The target was a c-type cytochrome from Azoarcus taiwanensis. Its binding site combined helical surface with neighbouring loops, and mixed charged side chains with nonpolar ones such as methionine and proline. The binder was a nanobody, with three binding loops (CDR1 to CDR3) on a supporting framework. All structures and binding effects described here were computed, and none was measured.

Target sequence: MIAVGLSLPAAQAAEWLPTVFTFGASSAVAADIAKGEELAPRCVACHGAGGNSTIPKYPRLCGQHEEYLLKSMLAFRDGQRDDPEMAPQVMIYEDEDLAGLAAYFAAQKCE

Starting nanobody: QVQLQESGGGLVQAGGSLRLSCAASGSISRILTWGWYRQAPGKEREFVATITYKGIAAYADSVKGRFTISRDNAKNTVYLQMNSLKPEDTAVYYCAVRAGSGSYRLRSYKYWGQGTQVTVSS

A model of the two together, with the target as the first chain:
Amino acid sequence: MIAVGLSLPAAQAAEWLPTVFTFGASSAVAADIAKGEELAPRCVACHGAGGNSTIPKYPRLCGQHEEYLLKSMLAFRDGQRDDPEMAPQVMIYEDEDLAGLAAYFAAQKCE
Amino acid sequence: QVQLQESGGGLVQAGGSLRLSCAASGSISRILTWGWYRQAPGKEREFVATITYKGIAAYADSVKGRFTISRDNAKNTVYLQMNSLKPEDTAVYYCAVRAGSGSYRLRSYKYWGQGTQVTVSS
Repeated sequence: MIAVGLSLPAAQAAEWLPTVFTFGASSAVAADIAKGEELAPRCVACHGAGGNSTIPKYPRLCGQHEEYLLKSMLAFRDGQRDDPEMAPQVMIYEDEDLAGLAAYFAAQKCE
Repeated sequence: QVQLQESGGGLVQAGGSLRLSCAASGSISRILTWGWYRQAPGKEREFVATITYKGIAAYADSVKGRFTISRDNAKNTVYLQMNSLKPEDTAVYYCAVRAGSGSYRLRSYKYWGQGTQVTVSS
């Protein structure tokens, strides 16, 4: 009854979660959150599991807006933001990798 | 239009050194980053090194400490100094550039070179 309006029917086919679970954001490059989860362990030493940093100089990433996370990582990789600790961490990644990481951390709860 | 030409590849004994160059020509005026990639037969292309227009560099773990990327902005050229070469470094090496309009939206590498063969014999 309630799921009627969304076309994301958990009620139709399990393997689709509608639709649809593959239709998340309307960004130009579709984010692959599973790819982001696979790459995330490299970030843990500084930003904590799930982006829940306990080290004051490394910001928490959990729950941060996906667009901001992506913009920031692109800026570090491309030299628009200078940071000798963060830039080398993201410079090795392609656009699709960074999109996945941004989606992954944006979906995390800060605990 | 931008054209990239790699040079400096060749055959070298393990432990030796090579210096690759990649010169950009054509009409591009805004190169944000240069990259070096390599591909061995039967394997996927892999990242080697990258450098921003401000000179911040990063390297794949497999080459860190042995390879050094540098750039000469006046010549629109990037270099890869490869020391302590191993047979595992044998591959075709490609240079690439990212160029942009100042947008922070996603960007892929826009231009690739033709590649230069590096062969490290034991």

Residues are numbered sequentially along each chain, not by an antibody convention. In the starting model, the binder's CDR2 lay across the target's Gly79, Asp82, Ala87, Pro88 and Met91, while CDR3 reached Lys71, Arg77 and Glu94. Thr33 in the binder's CDR1 touched target Asp78, and its framework residues Tyr37 and Phe47 met target Glu94 and Ile92, respectively. Each trial mutated the best design so far, called the parent.

The first trial changed Arg98 to Ala and Tyr109 to Phe in CDR3, and the variant was predicted to bind worse than the parent. Arg98 had packed against target Arg77, despite their like charges, and formed a salt bridge with target Glu94. Tyr109 had made no steady contact. The variant could not be placed reliably on the target. Alanine lacks both the reach and the charge of arginine, a plausible cause, although the two mutations were not separated.

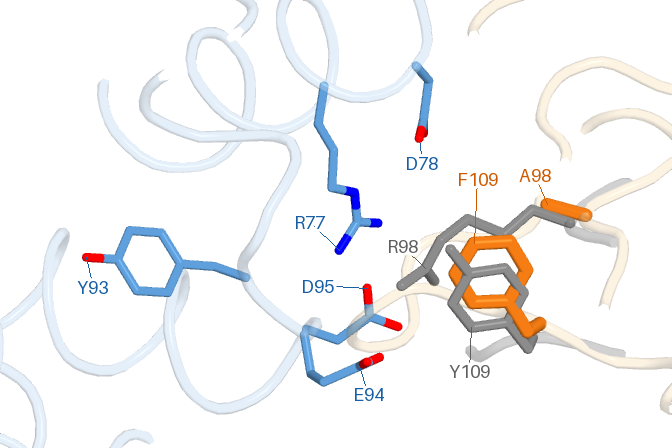
Arg98 to Ala and Tyr109 to Phe, overlaid on the parent's pose near target Arg77, Glu94 and Asp95, with old side chains gray, new ones orange and target residues blue. Dashes in these pictures mark polar contacts in a single prediction; only those that persist from model to model count as bonds in the text.

With Arg98 to Tyr and Ser108 to Asn, the binder was expected to hold the target less strongly. Ser108 had no lasting contact to lose, and the variant's position was again uncertain. Tyrosine is large and could in principle stack against target Arg77, but it cannot replace a salt bridge to Glu94.

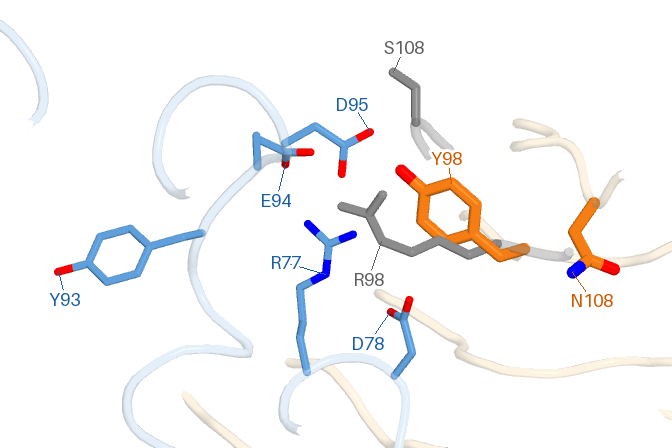
Arg98 to Tyr and Ser108 to Asn, overlaid on the parent's pose near target Arg77, Glu94 and Asp95.

Ile56 to Tyr in CDR2, together with Tyr104 to Pro in CDR3, had a roughly neutral influence on predicted binding, and the parent was kept. Ile56 had rested on target Ala87 and Met91. In a shifted pose, the tyrosine lay on Asp83, Pro84 and Pro88 instead. Proline gave up the contact of Tyr104 with target Lys71, and binder Thr33 left target Asp78. Gains and losses may have cancelled.

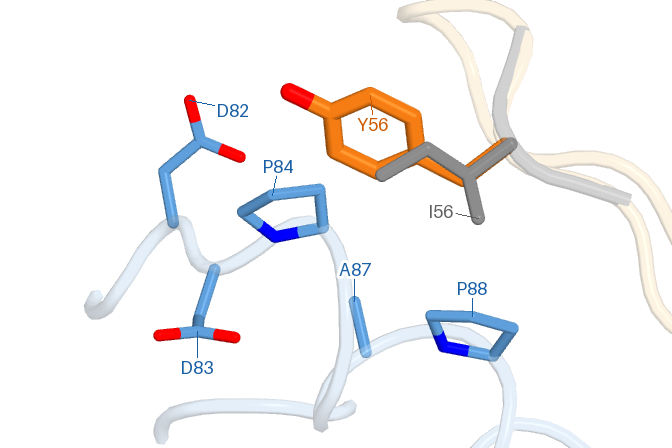
Ile56 to Tyr beside target Asp83, Pro84 and Pro88, with the old binder laid onto the new pose.

The next trial paired Lys54 to Arg with Ala58 to Leu in CDR2, and came out worse than the parent in the prediction. Lys54 had packed on target Asp82 and formed a salt bridge with it, while Ala58 sat against Pro88 and Met91. No dependable binding arrangement emerged. Arginine preserved the charge, so its different shape, or crowding by the larger leucine, may have been responsible.

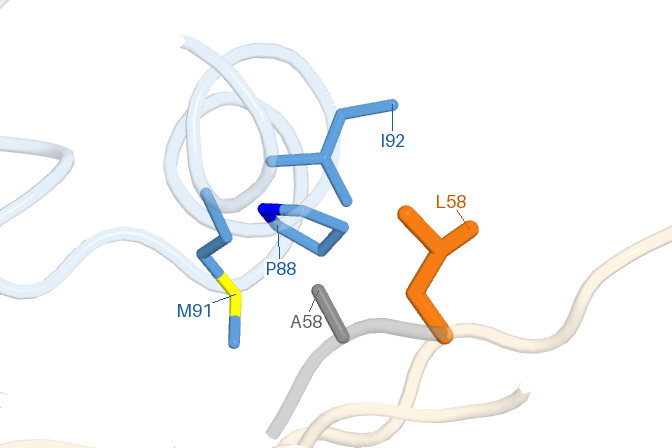
Ala58 to Leu near target Pro88, Met91 and Ile92.

Changing Arg98 to Lys and Tyr104 to Trp was predicted to weaken binding. These residues had contacted target Arg77 and Glu94, and target Lys71, respectively, and their replacements left the docking unresolved. Both mutations were conservative, but lysine lacks arginine's flat, hydrogen-bonding guanidinium group, and tryptophan is bulkier than tyrosine. Either could have mattered.

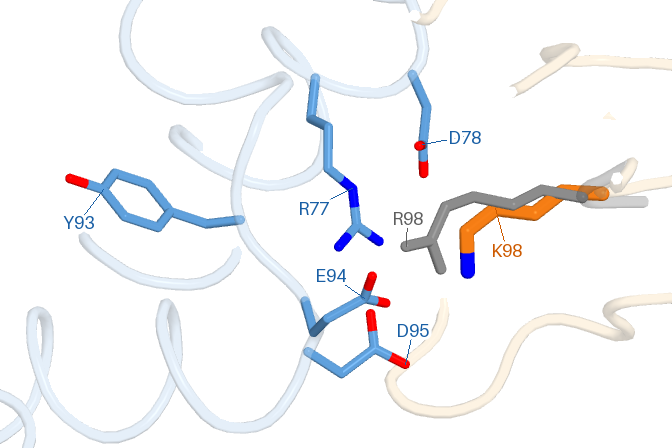
Arg98 to Lys, overlaid on the parent's pose near target Arg77, Glu94 and Asp95.

Lys54 to Ala, made alone, disfavored binding in the model. The complex was too uncertain to read new contacts from. Shortening the side chain to a methyl group removed both the charge that had paired with target Asp82 and the carbon chain that had packed against it, so this trial could not tell which mattered more.

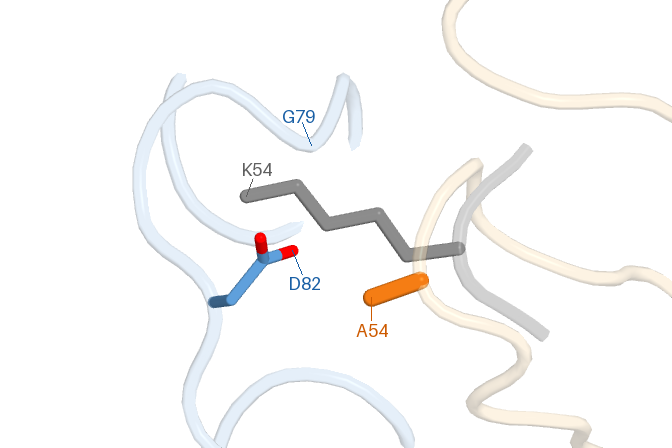
Lys54 to Ala near target Gly79 and Asp82.

The variant carrying Ala58 to Ser and Tyr109 to Phe was predicted to be worse than the parent. It found no well-defined position on the target. Serine would put a polar hydroxyl where alanine had met the nonpolar Pro88 and Met91 of the target, probably a poor match. Phe109, however, had also been present in the first trial and could not be excluded as the cause.

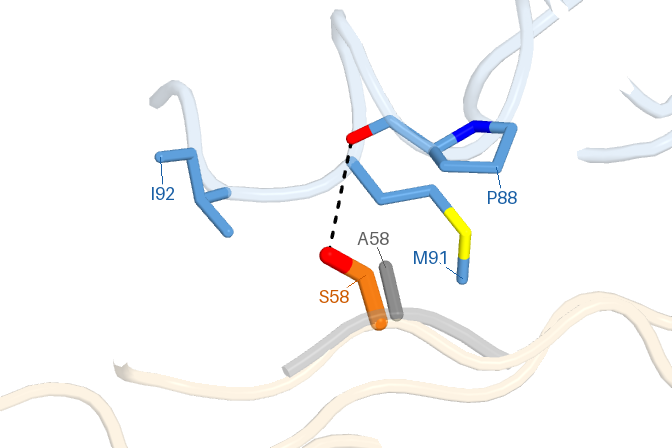
Ala58 to Ser near target Pro88, Met91 and Ile92.

With the single mutation Thr52 to Asn in CDR2, the binder was predicted to bind more strongly, and this variant became the parent. Threonine had packed on target Gly79 and Met91. Asparagine kept those contacts and also reached Asp78. Nearby, binder Tyr53 formed a backbone-to-backbone hydrogen bond with Asp78, Lys54 gained contact with Gly79, and Ile56 with Pro84. The Lys54 salt bridge to Asp82 and the contact of Ala58 with Pro88 were lost. The small, unbranched amide side chain apparently let CDR2 settle more closely against the target's loop.

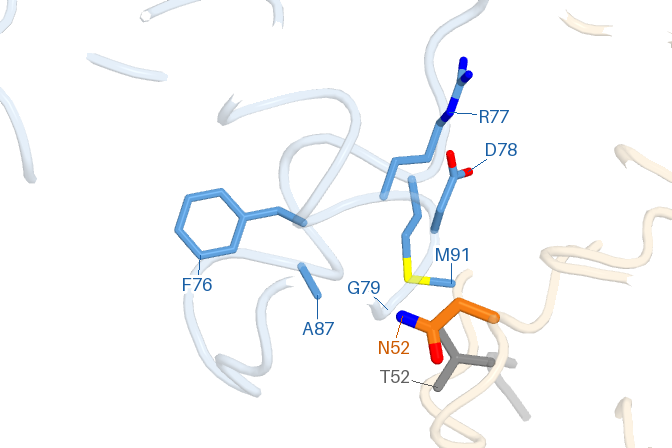
Thr52 to Asn among target Phe76, Arg77, Asp78, Gly79 and Met91.

Asn52 to Glu, combined with Tyr109 to Trp, strongly disfavored predicted binding. Asn52 had fitted against target Asp78, Gly79 and Met91, whereas Tyr109 had no stable partner. The variant yielded no trustworthy pose. A longer, negatively charged side chain beside Asp78 would invite repulsion and crowding, though the tryptophan may have contributed.

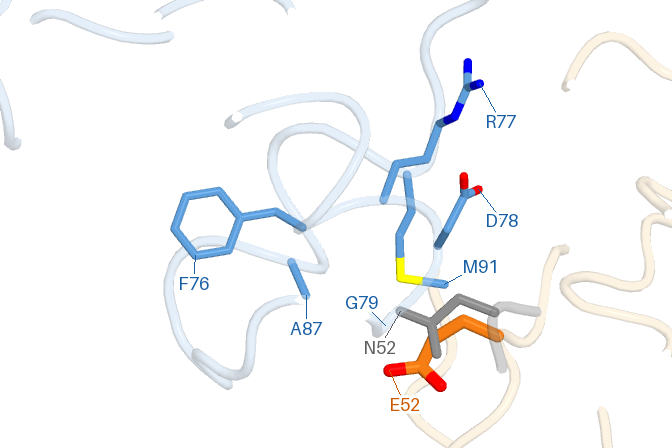
Asn52 to Glu among target Phe76, Arg77, Asp78, Gly79 and Met91.

Lys54 to Leu and Ile56 to Tyr together gave better predicted binding than the parent, and both were carried forward. Leucine packed on target Gly79 and Asp82, as lysine had. Tyrosine kept the contacts of isoleucine with Pro84 and Ala87, gave up Pro88 and Met91, and extended to Asp82 and Asp83, hydrogen bonding to Asp82. Binder Asn52 now made hydrogen bonds to the target backbone at Phe76 and Arg77, a role well suited to an amide. Binder Tyr53 gained contact with Gly79, while Tyr37 lost its hydrogen bond to Glu94.

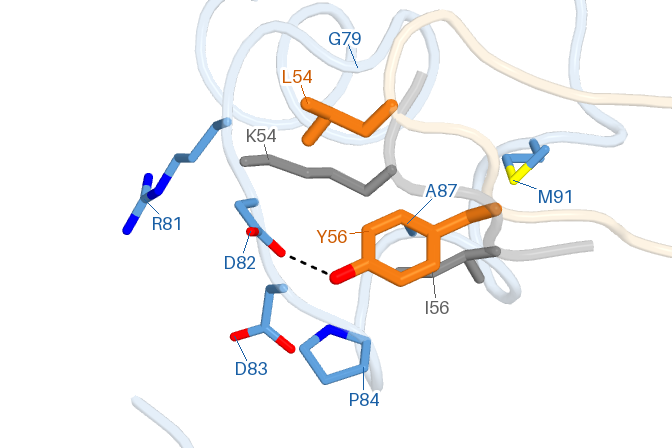
Ile56 to Tyr and Lys54 to Leu near target Gly79, Asp82, Asp83, Pro84 and Ala87.

Reverting Leu54 to Lys was expected to make the binder hold less tightly. Lysine still packed on target Gly79 and Asp82, and it added a salt bridge with Asp82, while the bond from binder Tyr37 to Glu94 returned. However, binder Tyr53 lost Gly79, and Ser108 lost a hydrogen bond to target Asp95. This isolated a benefit of leucine in this parent. Compact packing seemed to be worth more than a salt bridge, which must repay the cost of stripping water from two charges.

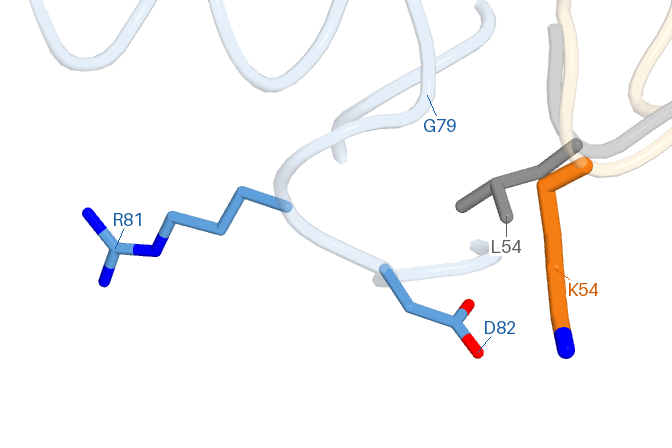
Leu54 to Lys near target Gly79, Arg81 and Asp82.

Tyr56 to Ile with Tyr109 to Lys left predicted binding about the same, so the parent stayed. Isoleucine traded the tyrosine's contacts with target Asp82, Asp83 and Pro84 for Pro88 and Met91, keeping Ala87. Binder Ala58 regained Pro88, and Asn52 lost its bond to the Arg77 backbone. Position 109 made no steady contact with either side chain. Position 56 thus appeared to have two comparable ways of packing.

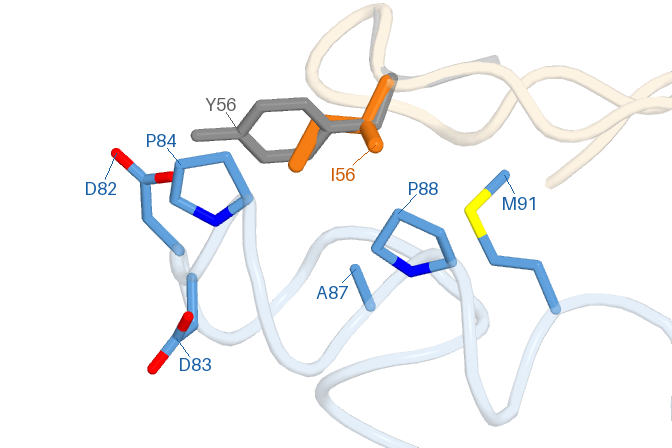
Tyr56 to Ile near target Asp82, Pro84, Ala87, Pro88 and Met91.

Thr33 to Leu in CDR1 and Tyr56 to Asp produced a far worse prediction than the parent. The binder adopted a different pose. Position 33, which had only grazed target Arg77 and Asp78, now packed on Ala87 and Met91, and Asp56 retained only Pro84. A short carboxylate probably suited neither the nearby Asp82 and Asp83 nor the nonpolar patch, although the bulkier Leu33 might also have displaced the binder.

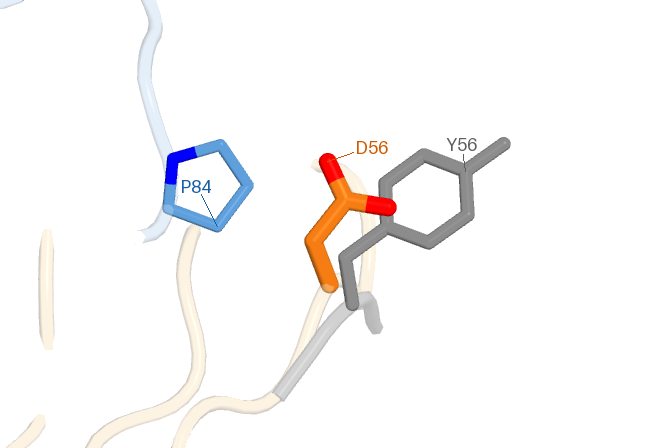
Tyr56 to Asp beside target Pro84, with the old binder laid onto the new pose.

With Tyr56 to Phe and Tyr109 to Trp, binding was predicted to be weaker. Phenylalanine kept target Asp83, Pro84 and Ala87 but lost Asp82, including the hydrogen bond, and Trp109 merely brushed Glu94. Binder Thr33 and Tyr37 gained hydrogen bonds to Asp78 and Glu94, and Leu106 reached target Leu70. Against this, the links from binder Asn52 to the Arg77 backbone, Arg105 to Glu67 and Ser108 to Asp95 disappeared. A ring at position 56 may need its hydroxyl, but the tryptophan could equally have disturbed CDR3.

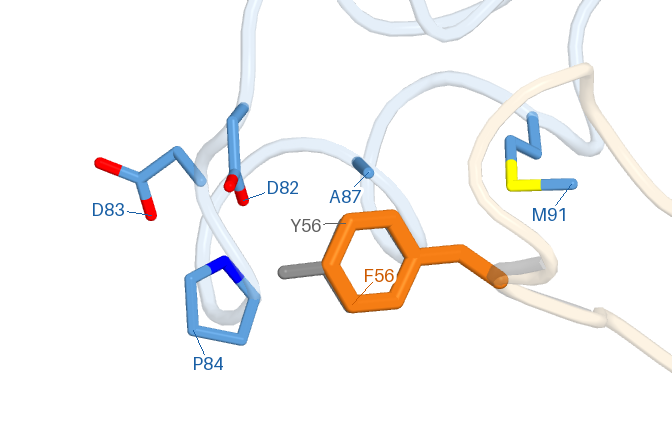
Tyr56 to Phe near target Asp82, Asp83, Pro84 and Ala87, with the old binder laid onto the new pose.

Leu54 to Tyr disfavored modelled binding. Tyrosine kept the packing on target Gly79 and Asp82 and even added a hydrogen bond to Asp82, so the contacts did not explain the loss. The ring may simply have fitted less well than leucine.

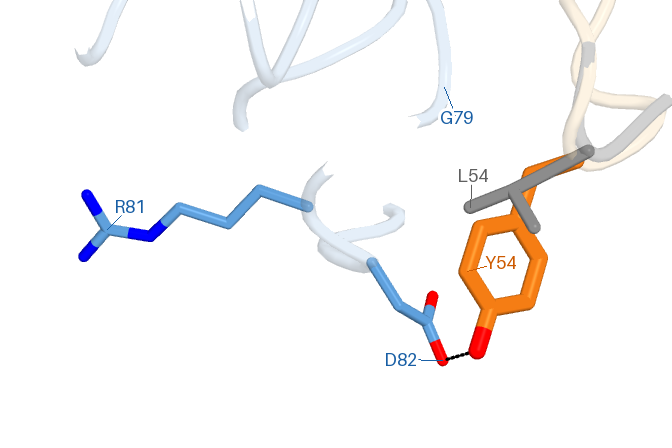
Leu54 to Tyr near target Gly79, Arg81 and Asp82.

Tyr53 to Arg in CDR2 and Ser103 to Asp in CDR3 were predicted to improve on the parent, and both were kept. Tyr53 had packed on target Gly79 and shared a backbone hydrogen bond with Asp78, whereas arginine only skimmed Asp78. Position 103 had no steady contact before or after. Binder Ala58 regained Pro88, while Asn52 lost its packing on Asp78 and Arg105 its salt bridge to Glu67. These contacts did not account for the gain, and neither mutation could be credited alone.

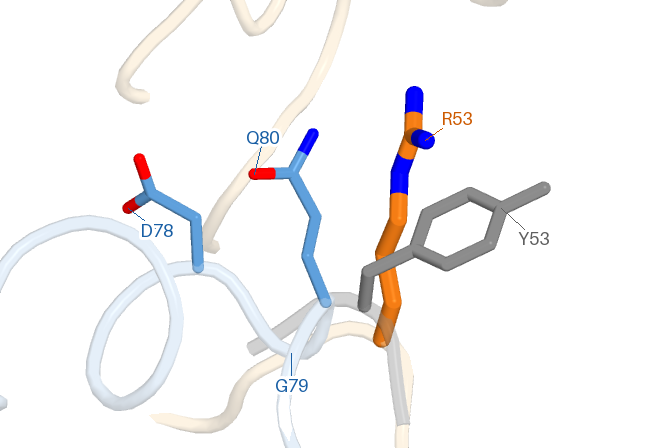
Tyr53 to Arg near target Asp78, Gly79 and Gln80.

This variant was the best overall, with a confidently modelled interface and far better predicted binding than the start. It carried Thr52 to Asn, Tyr53 to Arg, Lys54 to Leu, Ile56 to Tyr and Ser103 to Asp.

Final nanobody: QVQLQESGGGLVQAGGSLRLSCAASGSISRILTWGWYRQAPGKEREFVATINRLGYAAYADSVKGRFTISRDNAKNTVYLQMNSLKPEDTAVYYCAVRAGSGDYRLRSYKYWGQGTQVTVSS

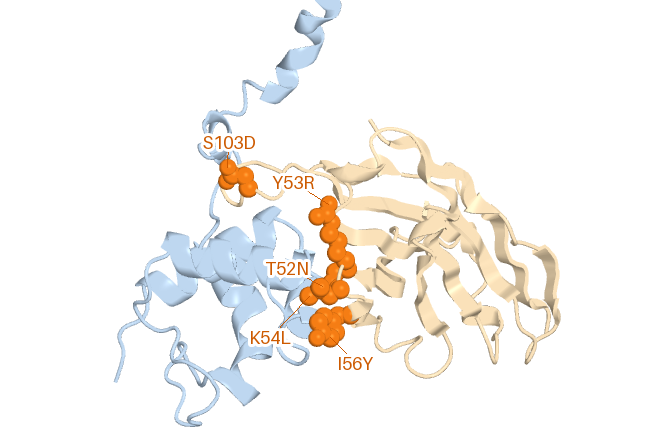
The final complex, with the target pale blue, the binder pale orange and the side chains that differ from the start shown as orange spheres.

The predictions favored a binder whose CDR2 fitted closely against the target from Phe76 to Met91. At binder position 52 they favored asparagine, a small neutral amide that bonded to the backbone of target Phe76 and Arg77. Position 54 did best with leucine, a medium-sized nonpolar side chain, over Gly79 and Asp82. Position 56 accepted tyrosine, bonding to Asp82 and covering Pro84, or isoleucine, packing toward Met91. Binder Ala58, Thr50 and Phe47 covered target Pro88, Met91 and Ile92, respectively. In CDR3, Arg98 formed salt bridges with target Glu94 and Asp95, supported by Lys110 at Glu94 and Ser108 at Asp95, while Tyr104 met Glu67 and Lys71.

On the evidence of paired mutations, the predictions argued against acidic residues at binder positions 52 and 56 and against replacing Arg98 or Ala58. Single mutations argued against alanine, lysine or tyrosine at position 54, where an added salt bridge or hydrogen bond did not make up for losing leucine.